User: A histidine juts from a helix of my target, a BrnT family toxin, with an arginine next door. What suits a site like this in a 65-residue minibinder?

Target sequence: MDISFDEAKRLLTLQHRGLDFAEAGKIFDGTEFTWQDDRQDYGETRFNTFGSLDGRLVAITWTIRDDTRRIISMRKANDREQARYRRELG

Starting binder: QPLTDEERDDRIFDRVLELLGKVAAGEPAAQRELERAIAEYIRRLERALKGPLARTFKEILAASQ

Backbone model:
Amino acid sequence: MDISFDEAKRLLTLQHRGLDFAEAGKIFDGTEFTWQDDRQDYGETRFNTFGSLDGRLVAITWTIRDDTRRIISMRKANDREQARYRRELG
Amino acid sequence: QPLTDEERDDRIFDRVLELLGKVAAGEPAAQRELERAIAEYIRRLERALKGPLARTFKEILAASQ
Repeated sequence: MDISFDEAKRLLTLQHRGLDFAEAGKIFDGTEFTWQDDRQDYGETRFNTFGSLDGRLVAITWTIRDDTRRIISMRKANDREQARYRRELG
Repeated sequence: QPLTDEERDDRIFDRVLELLGKVAAGEPAAQRELERAIAEYIRRLERALKGPLARTFKEILAASQ
């Protein structure tokens, strides 16, 4: 499934976090961990994924739109999340 | 356990991205919410001595008014 995103949000995230939405596809390599975000009614189904990007653990929020994974946000995993991820995968 | 400054800044940044999309979609009240979120993010960046990044968001806020 292809990746899509808002270009302005991509550039802001790259500038402020050093993470590029365009590289999000690397995270979906079979070692990722995805769950649905049902904390509110977003008007669309949203997913959260933990995965590795070039050796860094990252968290992305995305939705299915026009047969693509539309990236909503991307950030580094915090220390608590990294510890949980390592336990889940051993 | 309280949120670290980095975790709090991450939450506000994600909120700003969400609100930028809502304003572009014409959602009611999103403009006022965006201005508040950006103003808070600017204050936090300045407190952390990240003035150049804060200027970026000051420009976004000015353009949104």

Expert: That histidine is H16, on a target helix that also presents K9, L12, T13, Q15 and R17, a mix of positive charge, polar groups and hydrophobic surface. All structures here are computed rather than measured, as is every verdict on whether a mutation strengthens, weakens or maintains binding.

User: Binder F13, on helix 1, nestles among target L12, T13, H16 and R17. Does F13Y make this a weaker binder?

Expert: Yes, it is predicted to be weaker, and the variant cannot be placed reliably on the target. The added hydroxyl may lack room or a hydrogen-bond partner there. The start remains the running best.

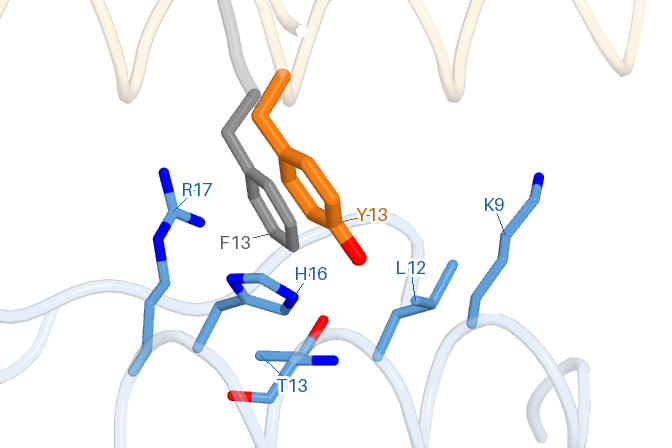
F13Y overlaid on the earlier pose, with the old side chain gray, the new one orange, and target K9, L12, T13, H16 and R17 blue. Here and below, any dashes link polar atoms that lie close in one sampled model; the text counts only contacts that most of the models share.

User: Binder D9, also on helix 1, has no steady partner on the target. Does the D9T variant bind more tightly than the running best?

Expert: No, predicted binding is essentially unchanged. Threonine finds no lasting contact either, which probably explains why losing the charge matters little. The mutation is set aside.

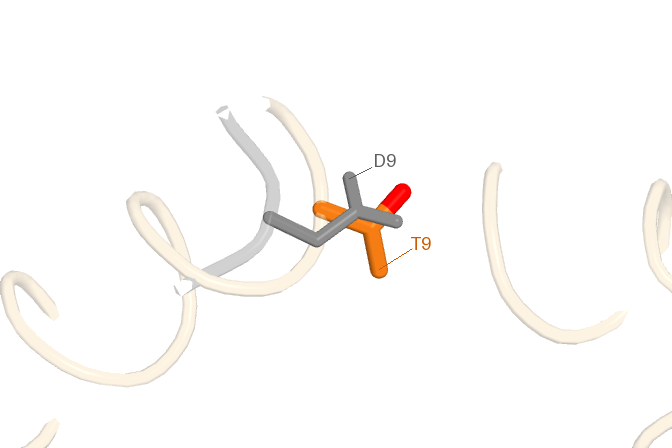
D9T, with no target residue near enough to draw.

User: Binder Q1, in a loop, grazes target R80. On helix 1, D10 forms a salt bridge and a backbone hydrogen bond with target R17, and E18 pairs with target R46. Would Q1E+D10Y+E18D hurt the binder's grip?

Expert: Yes, it is expected to weaken binding, and it is dropped. No dependable bound arrangement emerges. Tyrosine removes the charge facing R17 and aspartate shortens the reach toward R46, but the blame cannot be divided among the three mutations.

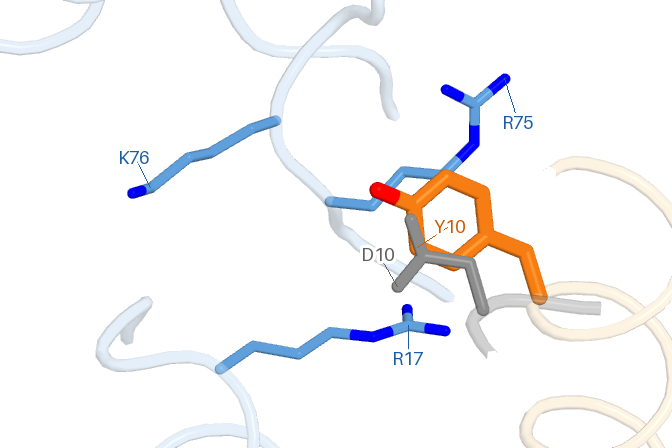
D10Y with target R17, R75 and K76.

User: Binder L61, on helix 3, makes no consistent target contact. Weaker or stronger: the binder with L61I?

Expert: Neither, by prediction. Isoleucine also stays out of steady contact, so moving the branch of this hydrophobic side chain seems to matter little. The start is still the running best.

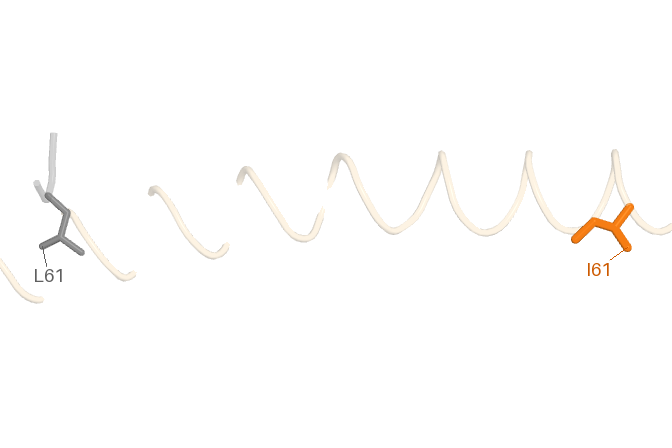
L61I, with the old binder overlaid on the new pose and no target residue close enough to show.

User: Binder G21, on helix 1, just brushes target K9, while D9 and L61 lack regular partners. Does D9T+G21D+L61I make this a weaker binder?

Expert: No, a stronger one is predicted, and it becomes the running best. D21 lies against target K9 and forms a salt bridge, while T9 and I61 make no steady contact. The binder also shifts, losing the packing of its E7 against target N78 and the bridge from its E18 to target R46. Since the other two mutations are each neutral alone, G21D is the likeliest cause, though it is not tested by itself.

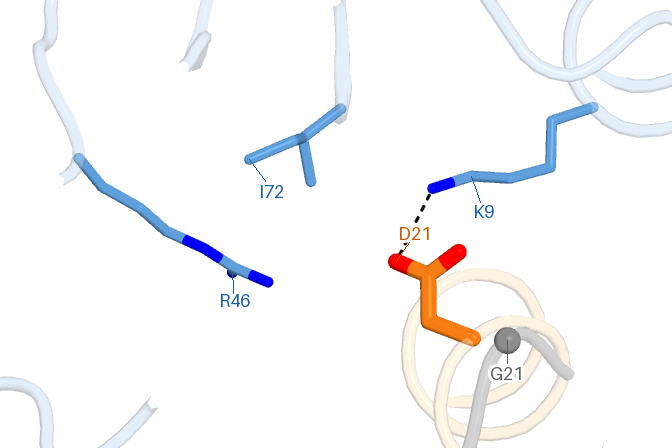
G21D with target K9, R46 and I72.

User: Binder Y41, on helix 2, leans on target H16 and hydrogen-bonds to it. Does the Y41S variant bind more tightly than the running best?

Expert: No; computed binding is far weaker, with no trustworthy placement. Serine keeps a hydroxyl but is probably too short to reach the histidine, and losing the ring may also loosen the binder's own packing. Y41 stays.

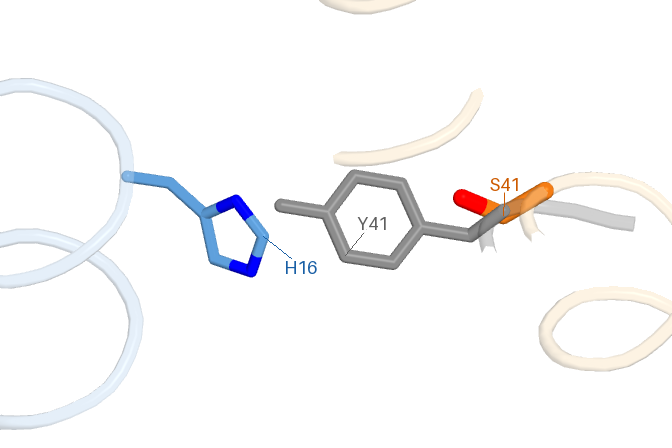
Y41S with target H16.

User: On binder helix 1, E18 now has no stable contact, L20 skims target K9 and L12, and D21 holds its bridge to K9. Would E18P+L20P+D21L hurt the grip?

Expert: Yes, it would greatly weaken predicted binding, so it is discarded. The modelled complex is too uncertain to read. Prolines lack the backbone hydrogen that a helix relies on, and leucine cannot pair with lysine's charge, so several causes are plausible.

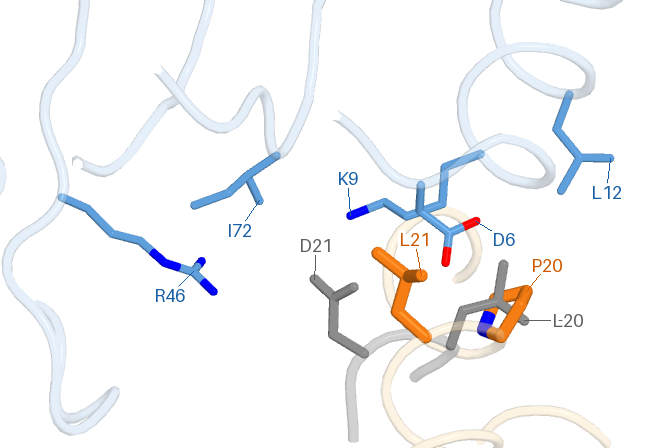
D21L and L20P overlaid on the earlier pose, with target D6, K9, L12, R46 and I72.

User: Binder Y41 meets target H16 through both packing and a hydrogen bond. Weaker or stronger: the binder with Y41F?

Expert: Stronger, the prediction says, and Y41F joins the running best. Phenylalanine still rests against H16 without the hydrogen bond. Binder helix 3 gains packing too: T56 against target Q15, F57 against target L12, and I60 against target L11. Taken with Y41S, this suggests that the ring is the useful part, and that removing the hydroxyl lets the surfaces settle together.

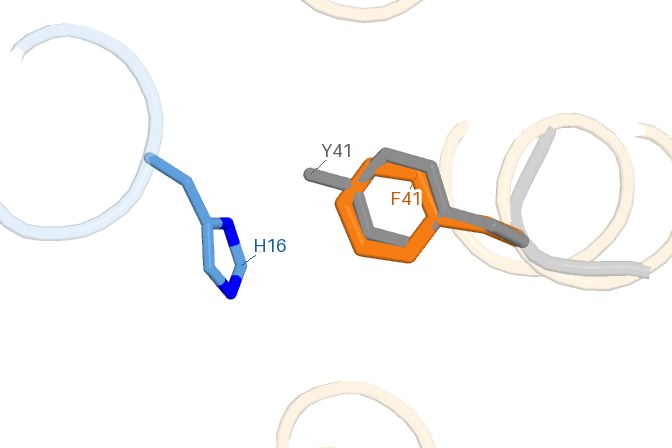
Y41F with target H16.

User: Binder D10 now hydrogen-bonds to target H16 and bridges to R17. Binder F57 touches target L12, and I60 covers target L11 and L12. Does D10Q+F57V+I60Y make this a weaker binder?

Expert: Yes, much weaker in the prediction, and none of it is kept. There is no clear binding mode to inspect. The lost charge, the smaller side chain at 57 and the bulkier one at 60 could each contribute.

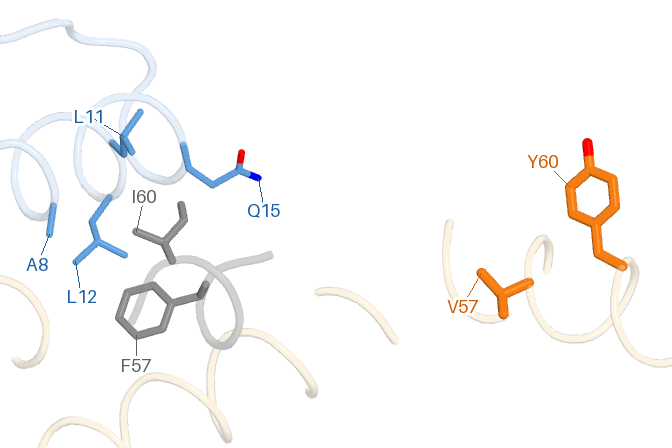
I60Y and F57V overlaid on the earlier pose, with target A8, L11, L12 and Q15.

User: Binder D14, on helix 1, also forms a salt bridge with target R17. Does the D14Q variant bind more tightly than the running best?

Expert: Yes, it is predicted to bind more tightly, and D14Q is carried forward. Glutamine trades the salt bridge for hydrogen bonds to both R17 and S73, on a target strand. Its extra length probably lets it link the two, while binder D10 still offers the arginine a negative charge.

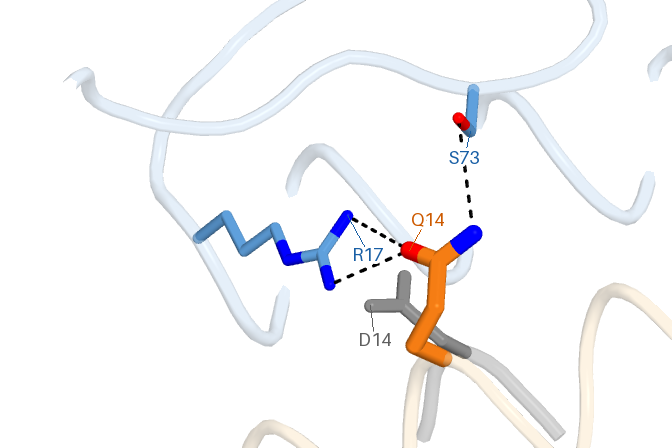
D14Q with target R17 and S73.

User: Binder L17, on helix 1, sits against target K9. Binder L20 has only glancing contact with target K9 and L12, as binder S64 does with target A8. Would L17E+L20I+S64Y hurt the grip?

Expert: Yes, modelled binding weakens, and the running best stands. Yet contacts are added: E17 stays against target K9, bridges to R17 and hydrogen-bonds to S73; I20 meets target K9; and Y64 lies over target E7, A8 and L11. Binder Q14, however, loses its hydrogen bond to R17. The glutamate may compete with Q14 or be costly to strip of water, but no mutation is isolated here.

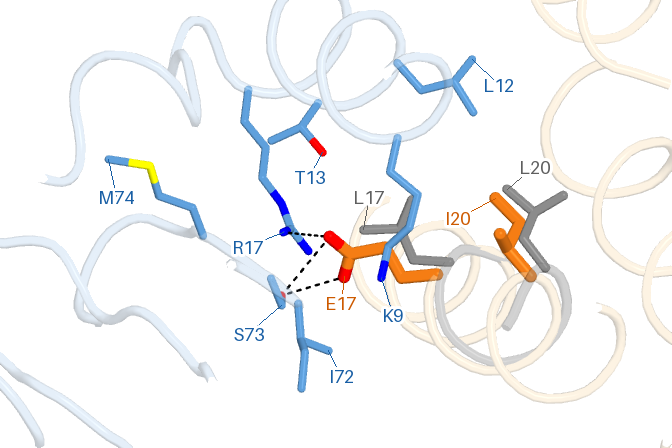
L17E and L20I with target K9, L12, T13, R17, I72, S73 and M74.

User: Binder T56, on helix 3, rests against target Q15. Weaker or stronger: the binder with T56H?

Expert: Weaker, as computed, so T56 stays. Histidine still touches Q15, and binder L53 even gains a backbone hydrogen bond with that residue. The contacts do not explain the loss.

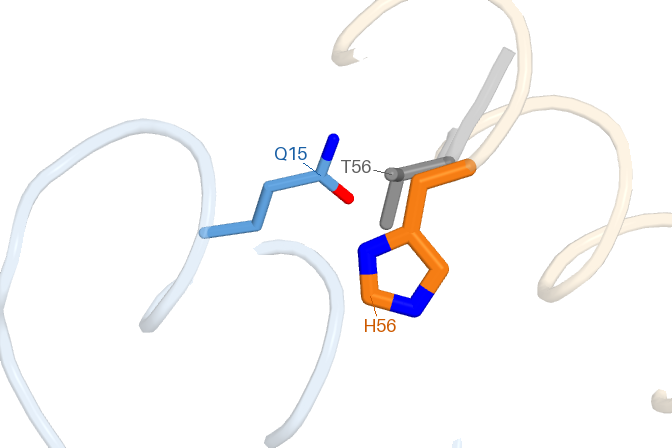
T56H with target Q15.

User: Binder F13 still lies among target L12, T13, H16 and R17. Does F13Q make this a weaker binder?

Expert: Yes, far weaker by prediction, and it is rejected. The variant finds no convincing position on the target. A flexible polar amide probably cannot replace the broad hydrophobic face that the ring offers these residues.

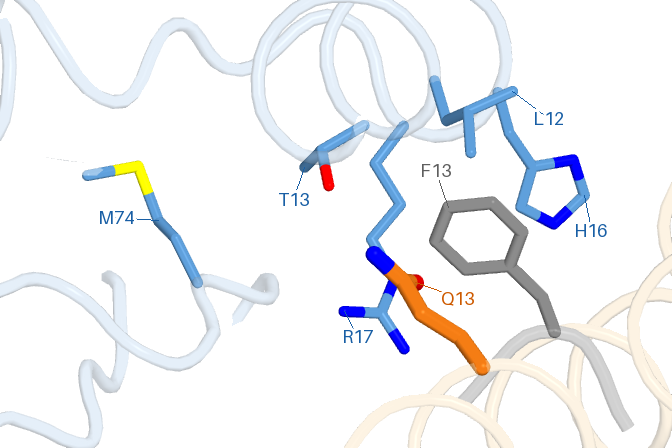
F13Q overlaid on the earlier pose, with target L12, T13, H16, R17 and M74.

User: Binder F57, on helix 3, presses against target L12. Does the F57Y variant bind more tightly than the running best?

Expert: No; predicted binding is weaker, and F57 is retained. Tyrosine touches target L12, Q15 and H16 and hydrogen-bonds to the H16 backbone, while binder L17 gains contact with L12. But binder D10 loses its hydrogen bond to H16, so the new hydroxyl may disturb an arrangement worth more than what it adds.

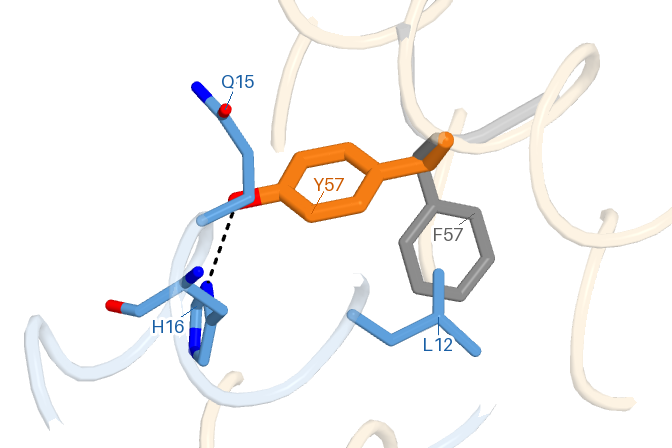
F57Y with target L12, Q15 and H16.

User: Binder F13 has the same target neighbours as at the start, L12, T13, H16 and R17, but the binder around it has changed. Would F13Y hurt the grip in this setting?

Expert: Yes, it is expected to weaken binding severely, again leaving the placement unresolved, so F13 stays. With tyrosine losing in both backgrounds and glutamine losing too, this spot appears to favor a ring with no polar tip.

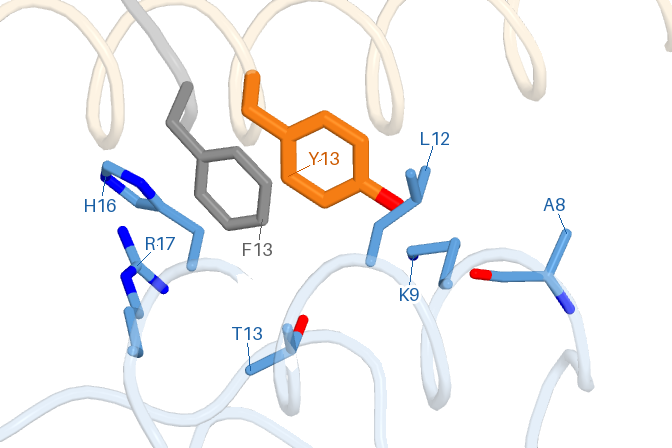
F13Y overlaid on the earlier pose, with target A8, K9, L12, T13, H16 and R17.

User: Binder D21 lies against target K9 and forms a salt bridge with it. Weaker or stronger: the binder with D21Q?

Expert: Much weaker in the computation, with no well-defined complex, so D21 is kept. Glutamine can hydrogen-bond but is longer and uncharged. This supports the inference that a short acidic side chain facing K9 drives the gain from D9T+G21D+L61I.

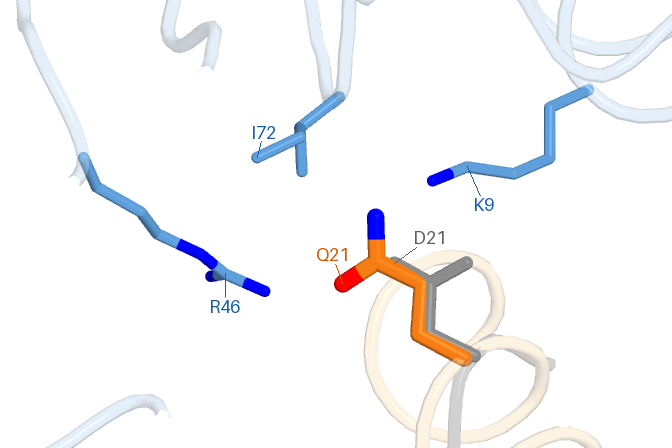
D21Q overlaid on the earlier pose, with target K9, R46 and I72.

User: Binder T9, on helix 1, now just grazes target H16. Does T9Q make this a weaker binder?

Expert: No, predicted binding is about the same, and T9 remains. Glutamine likewise only brushes the histidine. Aspartate, threonine and glutamine all seem tolerated here, probably because the position lies at the rim of the interface.

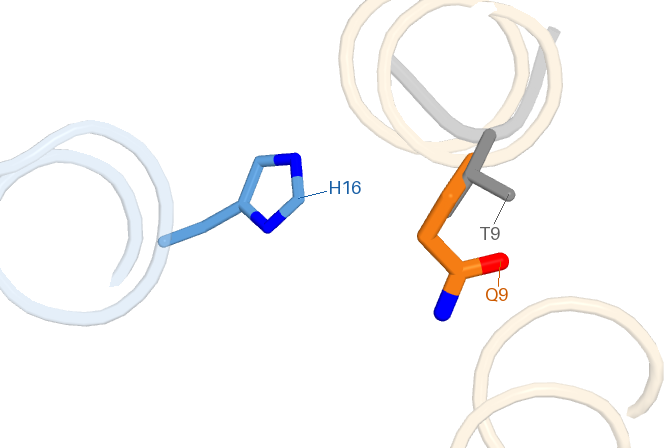
T9Q with target H16.

User: Which design ranks highest overall?

Expert: The one carrying D9T+D14Q+G21D+Y41F+L61I. It is predicted to bind far better than the start, and its interface is modelled with confidence.

Final sequence: QPLTDEERTDRIFQRVLELLDKVAAGEPAAQRELERAIAEFIRRLERALKGPLARTFKEIIAASQ

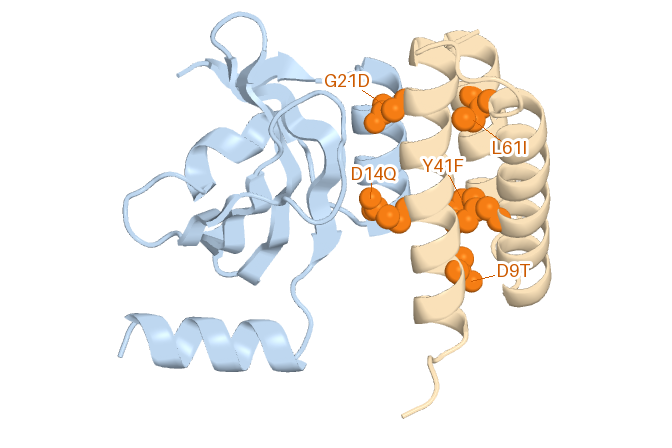
The whole final complex, with the target pale blue, the binder pale orange, and side chains that differ from the start as orange spheres.

User: What does this target want from a binder?

Expert: The predictions favor a hydrophobic centre built on plain aromatic rings: binder F13 among target L12, T13, H16 and R17, binder F41 against H16, and binder F57 against L12. Phenylalanine outranks tyrosine at all three. Aliphatic side chains extend the modelled patch, with binder L17 at target K9, I60 at target A8, L11 and L12, and I61 at target L12, though their individual worth is not established.

Around that centre, the predictions favor well-placed polar groups: an aspartate at binder 21 for target K9, and a glutamine at binder 14 to span target R17 and S73. Binder D10 pairs with target H16 and R17, although it is never changed alone. At binder 56, beside target Q15, threonine is preferred to histidine.

They argue against shrinking the rings or making them polar, neutralizing binder 21, and probably putting prolines in helix 1. Extra contacts also deserve caution, since several variants that add them are predicted to bind less well.